# Reshaping an antibody interface against an Enterococcus KTSC domain

An arginine projects from a helix of the KTSC domain-containing protein of Enterococcus, among aromatic side chains, and both chains of the starting antibody Fv met it. No experiments were used here: the structures and the effects on binding are all computational predictions.

Target sequence: MRMTPVKSSFLSAFGYDRDSKELCVVFPSGAYTHSGVPQNIYEGLSTAQSKDFFYRRHIAQYPIRKEN

Starting antibody: VH: QVQLQQSGTELVMPGASVKMSCKASGYTFTDYFIHWVKQRPGQGLEWIGSIYAGNGDISHNEKFKGKATLTVDESSSTAYMQLSSLTSEDSAVYFCSRSERDTLVLDYWGQGTSVTVSS VL: DIVLTQSPAILSVSPGERVSFSCRASQNIIMFLHWYQQRTNESPRLIIKYISKLESGIPSRFSGSGSGTDFTLSINSVESEDIADYYCQQDSQFPFTFGGGTKLELK

Structure prediction before any mutation:
């Protein structure tokens, strides 16, 4: 999974695995993975002007686990 | 200095509408969200919705969809909330607050607008 | 909707005492937990963001801790100016929600 850095956000990086439909997000508190995330939702995050707003509106409700 | 100046007290009849304002100063209005929060007397806080002043994007609490209409006027750096079809349940203090585009933390609050719906 | 449960409803203390406020979330909210102070007849004021980050201008006697679903606000030596209602709030997802509040009062 390739990680994309994010500036000016508490979301410091994110990445997506198209085959598993898993979206990894990195916050100051650690890395988290959402499962069942459609590719178009990931693409929306990639282009969002406010990634924090997009995450809360469209991604936060998908099942989540903390990595390590 | 950051300031959110809200419009004055409203005494209104049931069934009417009220439109209140939140005038921002001391910062770049279009870089921030404006949030609206309801507080009934002796009760806690309830989020109504948010609007991004830069492009007008809105998120509503479903409980207030149809009740509250959020708008912004960039030229006056002012956010508005209109409450429609007022009932006694709408009697409350309504706060505006802001957050940066990159975070959604409510870092400054207006002084509140008190709305009293008679009867 | 994410429910935030604050306890106790009322804390009665003497100046100089240490106090702790509890906030429990109905599901994991990551680090998206903030604390607000509201004095009588005033608007809420942000005191702590992201669990433990003290907002600029807030006295260092305030601190926050916790993770996931269980969060704590602490005042290590209460002063009379700290008498207020305290609310936790989450913005991990919409709708944003607040806890029911804890009232801090003087004995």
């Amino acid at each position: 999974m390739r990680m994309t850095p994010v500036k000016s956000s508490f979301l410091s990086a994110f990445g997506y695995d198209r085959d598993s439909k898993e979206l990894c997000v990195v916050f100051p508190s650690g890395a988290y993975t959402h499962s069942g995330v459609p590719q178009n939702i990931y693409e929306g995050l990639s282009t969002a002007q406010s990634k924090d707003f997009f995450y809360r509106r469209h991604i936060a409700q998908y099942p989540i686990r903390k990595e390590n | 200095q950051v300031q959110l100046q809200q419009s004055g007290t409203e005494l209104v009849m049931p069934g009417a509408s009220v439109k209140m304002s939140c005038k921002a100063s001391g910062y770049t209005f279009t870089d921030y969200f404006i949030h609206w929060v309801k507080q009934r007397p002796g009760q806690g806080l309830e989020w109504i919705g948010s609007i991004y002043a830069g492009n007008g994007d809105i998120s509503h609490n479903e409980k207030f969809k149809g009740k509250a209409t959020l708008t912004v006027d960039e030229s006056s750096s002012t956010a508005y909330m209109q409450l429609s079809s007022l009932t006694s349940e709408d009697s409350a203090v309504y706060f505006c607050s802001r957050s940066e585009r990159d975070t959604l933390v409510l870092d400054y609050w207006g002084q509140g607008t008190s709305v009293t719906v008679s009867s | 909707d994410i429910v935030l449960t604050q306890s106790p409803a009322i804390l009665s203390v003497s100046p100089g005492e240490r106090v702790s406020f509890s906030c429990r979330a109905s599901q994991n909210i990551i680090m998206f937990l903030h604390w607000y102070q509201q004095r009588t007849n005033e608007s809420p004021r942000l005191i702590i963001k992201y669990i433990s980050k003290l907002e600029s201008g807030i006295p260092s006697r305030f601190s926050g801790s916790g993770s996931g679903t269980d969060f704590t606000l602490s005042i290590n030596s209460v002063e009379s100016e700290d008498i207020a209602d305290y609310y936790c709030q989450q913005d991990s997802q919409f709708p944003f929600t607040f806890g029911g509040g804890t009232k801090l009062e003087l004995k």

Numbering is sequential along each chain. At the start, the central arginine, target R56, formed a salt bridge with light-chain D91. The heavy chain covered target F53, while light-chain CDR-L1 lay against target F10, F27, P28, Y32 and I64. Each step was made from, and compared with, the best design so far, called the reference.

## Step 1: light-chain S92->M

Predicted affinity rose sharply with light-chain S92->M, which became part of the reference. This CDR-L3 serine had only grazed target Y55, R56 and A60, whereas methionine packed against A60, probably filling unused space. CDR-H3 contacts changed too: heavy-chain D102 and T103 gained backbone hydrogen bonds to target R56, and D102 replaced heavy-chain R101 as the partner of target S50. Heavy-chain S59 lost its packing against target F53.

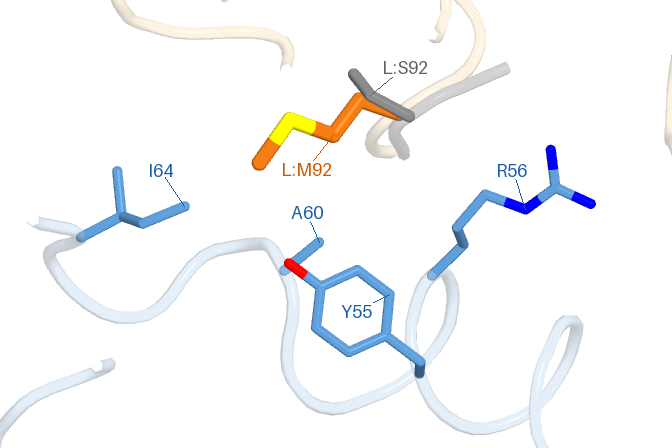
Light-chain S92->M, with the old side chain gray, the new one orange, and target Y55, R56, A60 and I64 blue. Each close-up shows one of several predicted models, with close polar atoms joined by dashes; the text follows the consensus of the predictions, so the two can differ.

## Step 2: light-chain M92->E + F94->T

Light-chain M92->E + F94->T was predicted to destabilize the complex severely. Methionine had rested on target A60 and phenylalanine on target R57, but the variant could not be placed reliably. Losing two hydrophobic side chains is a plausible cause, although their effects cannot be separated.

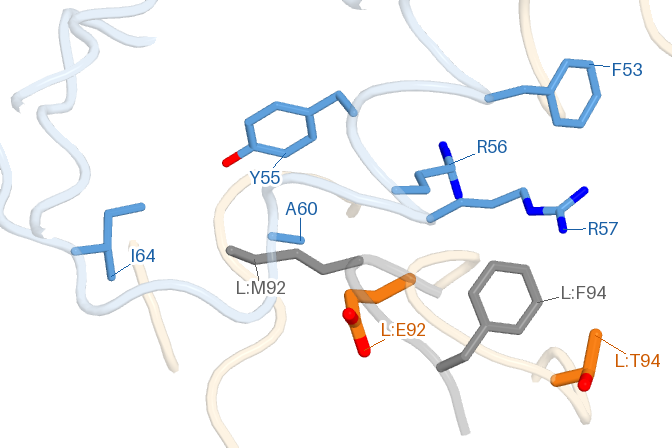
Light-chain M92->E + F94->T with target F53, Y55, R57 and A60.

## Step 3: heavy-chain S59->T + L104->F

With heavy-chain S59->T + L104->F, predicted affinity fell. Threonine preserved serine's hydrogen bond to target R57. In CDR-H3, leucine had touched both target F53 and R56, while phenylalanine kept only R56, and heavy-chain T103 lost its backbone bond. The ring may have fitted poorly, but neither substitution was tested alone.

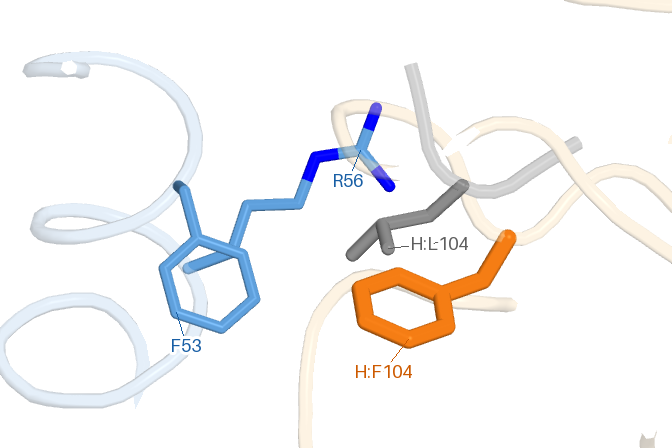
Heavy-chain L104->F with target F53 and R56.

## Step 4: heavy-chain R101->L

Heavy-chain R101->L lowered predicted affinity. The CDR-H3 arginine had merely brushed target Q49 and F53. Leucine settled against target S50, and light-chain D91 gained a backbone hydrogen bond to target R56. These added contacts do not explain the decline.

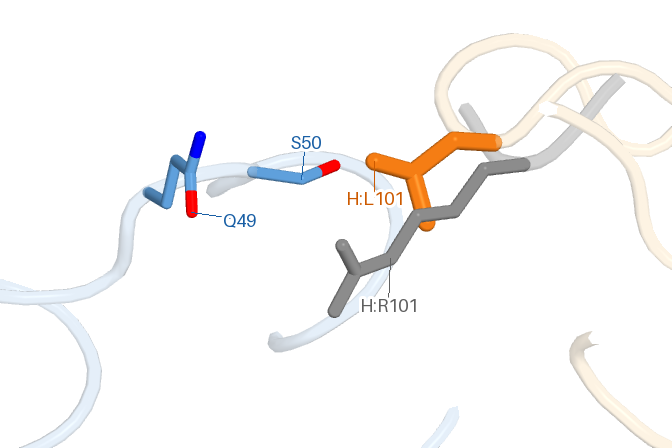
Heavy-chain R101->L with target Q49 and S50.

## Step 5: heavy-chain D102->L

A less stable complex was predicted for heavy-chain D102->L. Aspartate had made a hydrogen bond to target S50 and a backbone bond to target R56. Leucine lost both and only skimmed target S9, S50 and D52, a polar patch that probably offers little to a hydrocarbon side chain.

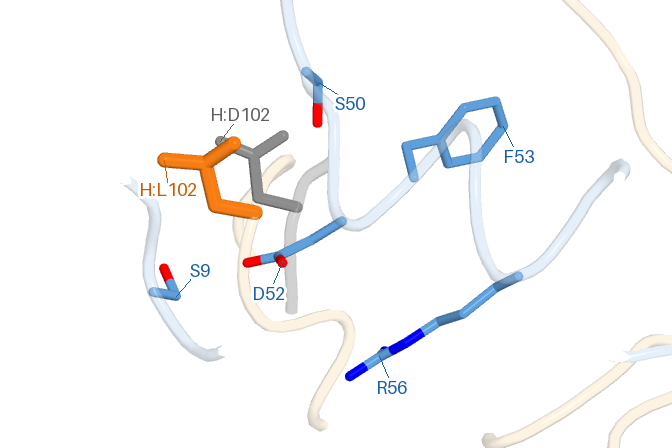
Heavy-chain D102->L with target S9, S50, D52 and R56.

## Step 6: heavy-chain F33->W

Predicted affinity dropped after heavy-chain F33->W in CDR-H1. Both rings packed against target F53, but with tryptophan the backbone bond from heavy-chain T103 to target R56 disappeared. The larger ring may have nudged CDR-H3 without adding useful contact.

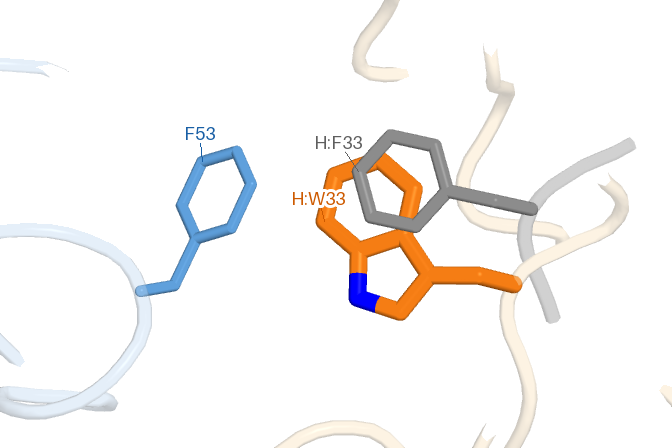
Heavy-chain F33->W with target F53.

## Step 7: light-chain I30->S

Light-chain I30->S caused a steep fall in predicted affinity. The CDR-L1 isoleucine had nestled among target F27, Y32 and I64, and no trustworthy binding arrangement emerged with serine. A small polar group is probably unable to cover these hydrophobic strand residues.

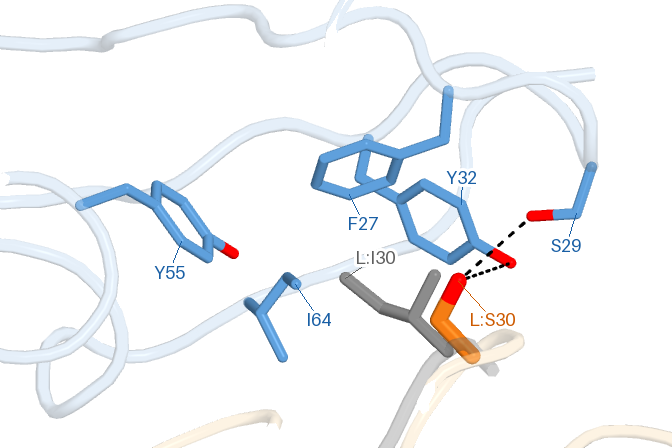
Light-chain I30->S with target F27, Y32, Y55 and I64.

## Step 8: heavy-chain T103->D

Heavy-chain T103->D was predicted to destabilize the complex. Aspartate lay against target S9, and both this position and heavy-chain D102 lost their backbone bonds to target R56. New backbone bonds from CDR-H3 to target S9 and S50 apparently did not compensate for releasing the arginine.

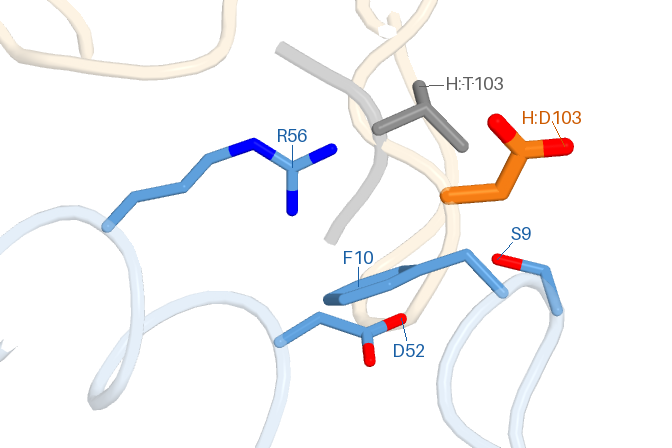
Heavy-chain T103->D with target S9, F10, D52 and R56.

## Step 9: light-chain F94->L

After light-chain F94->L, predicted affinity declined. Phenylalanine had packed against target R57, whereas leucine made only glancing contact with target Q61. Heavy-chain T103 also lost its bond to target R56, and light-chain F32 came away from target F10. A flat ring may lie along arginine better than a branched side chain does.

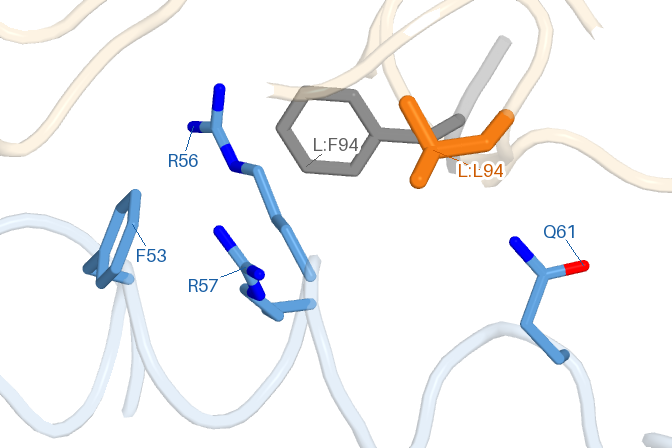
Light-chain F94->L with target F53, R56, R57 and Q61.

## Step 10: heavy-chain S59->I

Heavy-chain S59->I was predicted to stabilize the complex and was carried into the reference. This CDR-H2 position traded a hydrogen bond to target R57 for packing against both target F53 and R57. Arginine has a nonpolar stem, and covering it along with a neighboring ring may be worth more than a hydrogen bond that water can also supply.

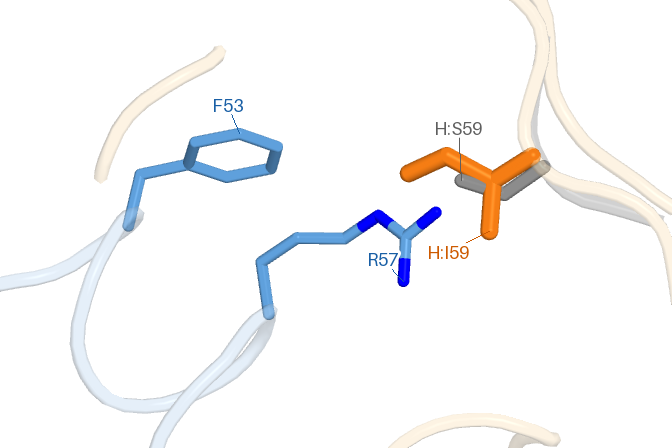
Heavy-chain S59->I with target F53 and R57.

## Step 11: heavy-chain I59->V + L104->K

Predicted affinity plunged with heavy-chain I59->V + L104->K. Isoleucine had contacted target F53 and R57, and leucine target F53 and R56; the variant's placement was uncertain. Lysine may have been repelled by the arginines, though the shorter valine could also have contributed.

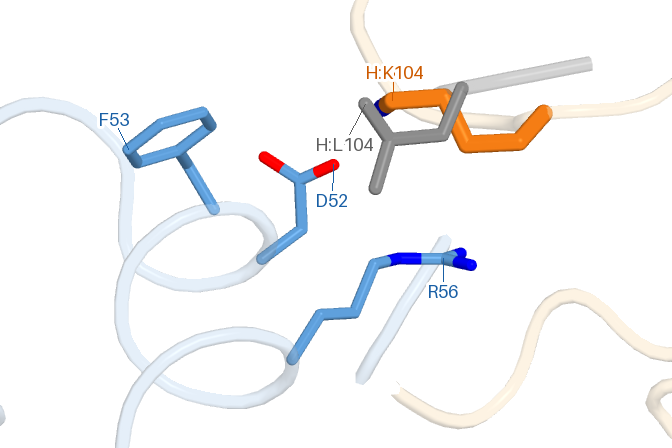
Heavy-chain L104->K with target D52, F53 and R56.

## Step 12: heavy-chain F33->D + I59->E

The pair heavy-chain F33->D + I59->E reduced predicted affinity. Aspartate formed a salt bridge with target R57, which glutamate scarcely reached, and both positions stopped packing against target F53. Heavy-chain R101 now touched that ring but sat close to the like charge of target R57. The salt bridge seemingly could not repay the combined costs.

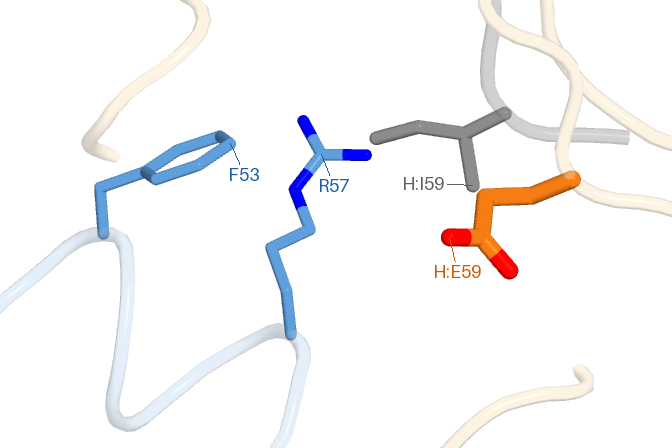
Heavy-chain I59->E with target F53 and R57.

## Step 13: light-chain Q93->G

Light-chain Q93->G left predicted affinity essentially unchanged, and the reference kept glutamine. Its hydrogen bond to the backbone of target A60 gave way to faint contact with target R56 and A60, suggesting that this CDR-L3 bond contributed little overall.

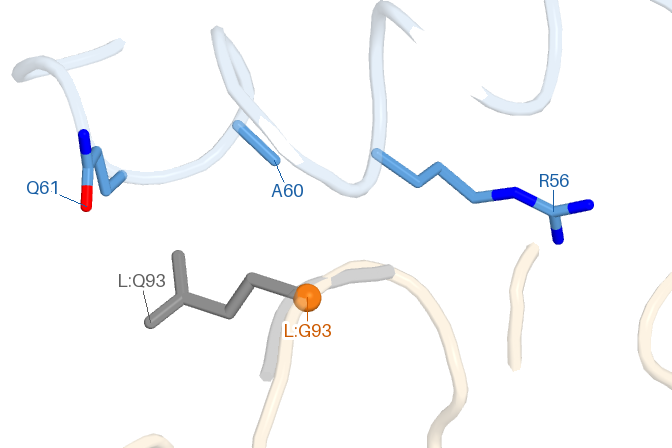
Light-chain Q93->G with target R56, A60 and Q61.

## Step 14: light-chain I30->A

Strong destabilization was predicted for light-chain I30->A. Isoleucine had spanned target F27, Y32, Y55 and I64, but alanine reached only Y32, and new contacts from neighboring CDR-L1 residues did not rescue it. Together with serine's result, this suggests that the position needs bulk as well as nonpolar character.

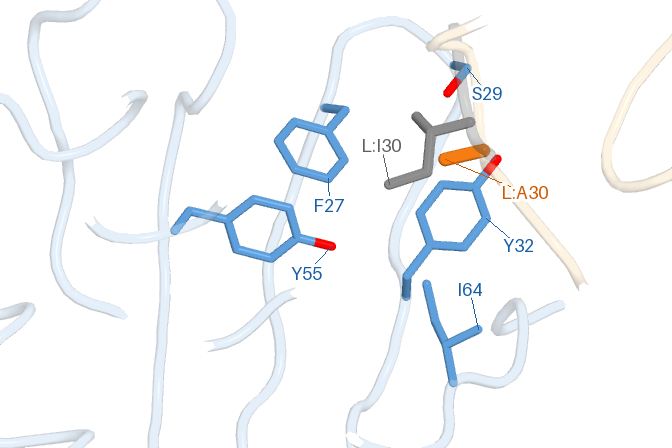
Light-chain I30->A with target F27, Y32, Y55 and I64.

## Step 15: heavy-chain L104->D

Heavy-chain L104->D sent predicted affinity far below that of the reference. Aspartate formed salt bridges with target R56 and R57, but leucine's packing against target F53 and R56 vanished. Heavy-chain I59 also left target F53, and light-chain M92 left target A60. Stripping water from a charge is costly, so even a complementary one may be a poor replacement for hydrophobic contact.

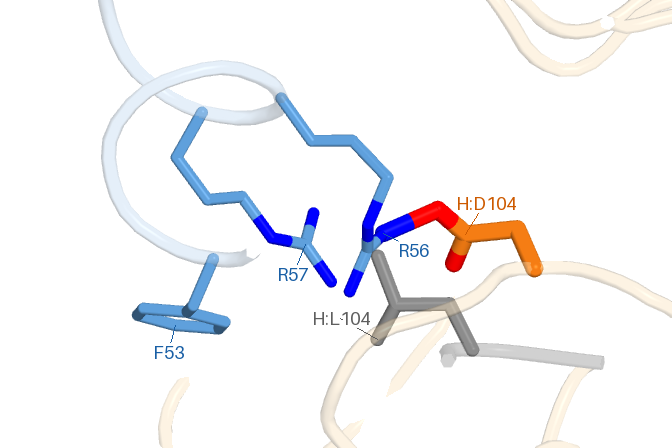
Heavy-chain L104->D with target F53, R56 and R57.

## Step 16: heavy-chain F33->V

With heavy-chain F33->V, the complex was predicted to be much less stable. Phenylalanine had leaned on target F53, while valine held no lasting target contact. Heavy-chain T103 and light-chain F94 also lost contacts with target R56. Valine was probably too short to bridge the gap.

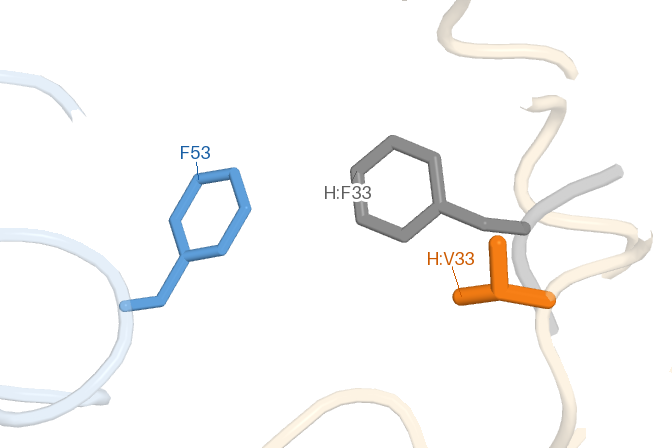
Heavy-chain F33->V with target F53.

## Step 17: heavy-chain R101->L + light-chain D91->S

Predicted affinity rose with heavy-chain R101->L + light-chain D91->S, and both entered the reference. Leucine packed against target F53, which arginine had hardly touched. In CDR-L3, serine replaced the salt bridge to target R56 with side-chain and backbone hydrogen bonds. Light-chain M31 and M92 gained packing against target P28 and Y55, respectively.

The same leucine had lowered predicted affinity in step 4, before heavy-chain I59 was present. Its effect may depend on its neighbors, or serine may have outweighed it, so neither substitution can be credited alone.

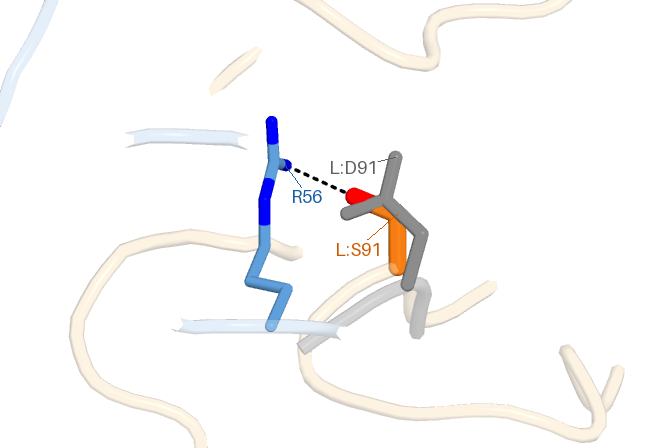
Light-chain D91->S with target R56.

## The resulting design

The best design combined heavy-chain S59->I + R101->L with light-chain D91->S + S92->M. Its predicted affinity was far above that of the start, and its interface was modelled with confidence.

Final antibody: VH: QVQLQQSGTELVMPGASVKMSCKASGYTFTDYFIHWVKQRPGQGLEWIGSIYAGNGDIIHNEKFKGKATLTVDESSSTAYMQLSSLTSEDSAVYFCSRSELDTLVLDYWGQGTSVTVSS VL: DIVLTQSPAILSVSPGERVSFSCRASQNIIMFLHWYQQRTNESPRLIIKYISKLESGIPSRFSGSGSGTDFTLSINSVESEDIADYYCQQSMQFPFTFGGGTKLELK

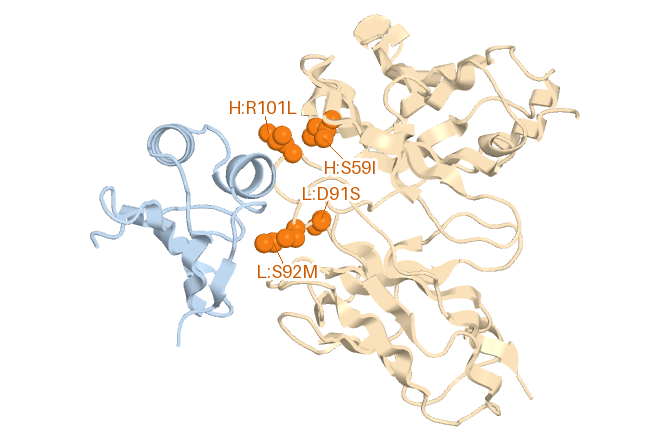
The whole final complex, with the target pale blue, the antibody pale orange, and side chains that differ from the start as orange spheres.

## What this target wants from a binder

The predictions favor well-fitted hydrophobic side chains on two patches. Target F53 is best surrounded by heavy-chain F33, I59 and L104, with light-chain F94 covering it and the adjacent target R57. Target F27, Y32, Y55 and I64 call for the bulk of light-chain I30, and light-chain M92 extends that coverage to target A60.

Between these patches, the predictions favor hydrogen bonds to target R56 from the backbone at heavy-chain D102 and T103, with the aspartate also bonding to target S50. Light-chain S91 and heavy-chain L101 are supported only as a pair.

They argue against shrinking light-chain I30, replacing the ring of light-chain F94, making heavy-chain F33 larger or smaller, or placing a charge at heavy-chain 103 or 104. Although the target's arginines invite acidic partners, salt bridges gained at the expense of packing against target F53 came with lower predicted affinity.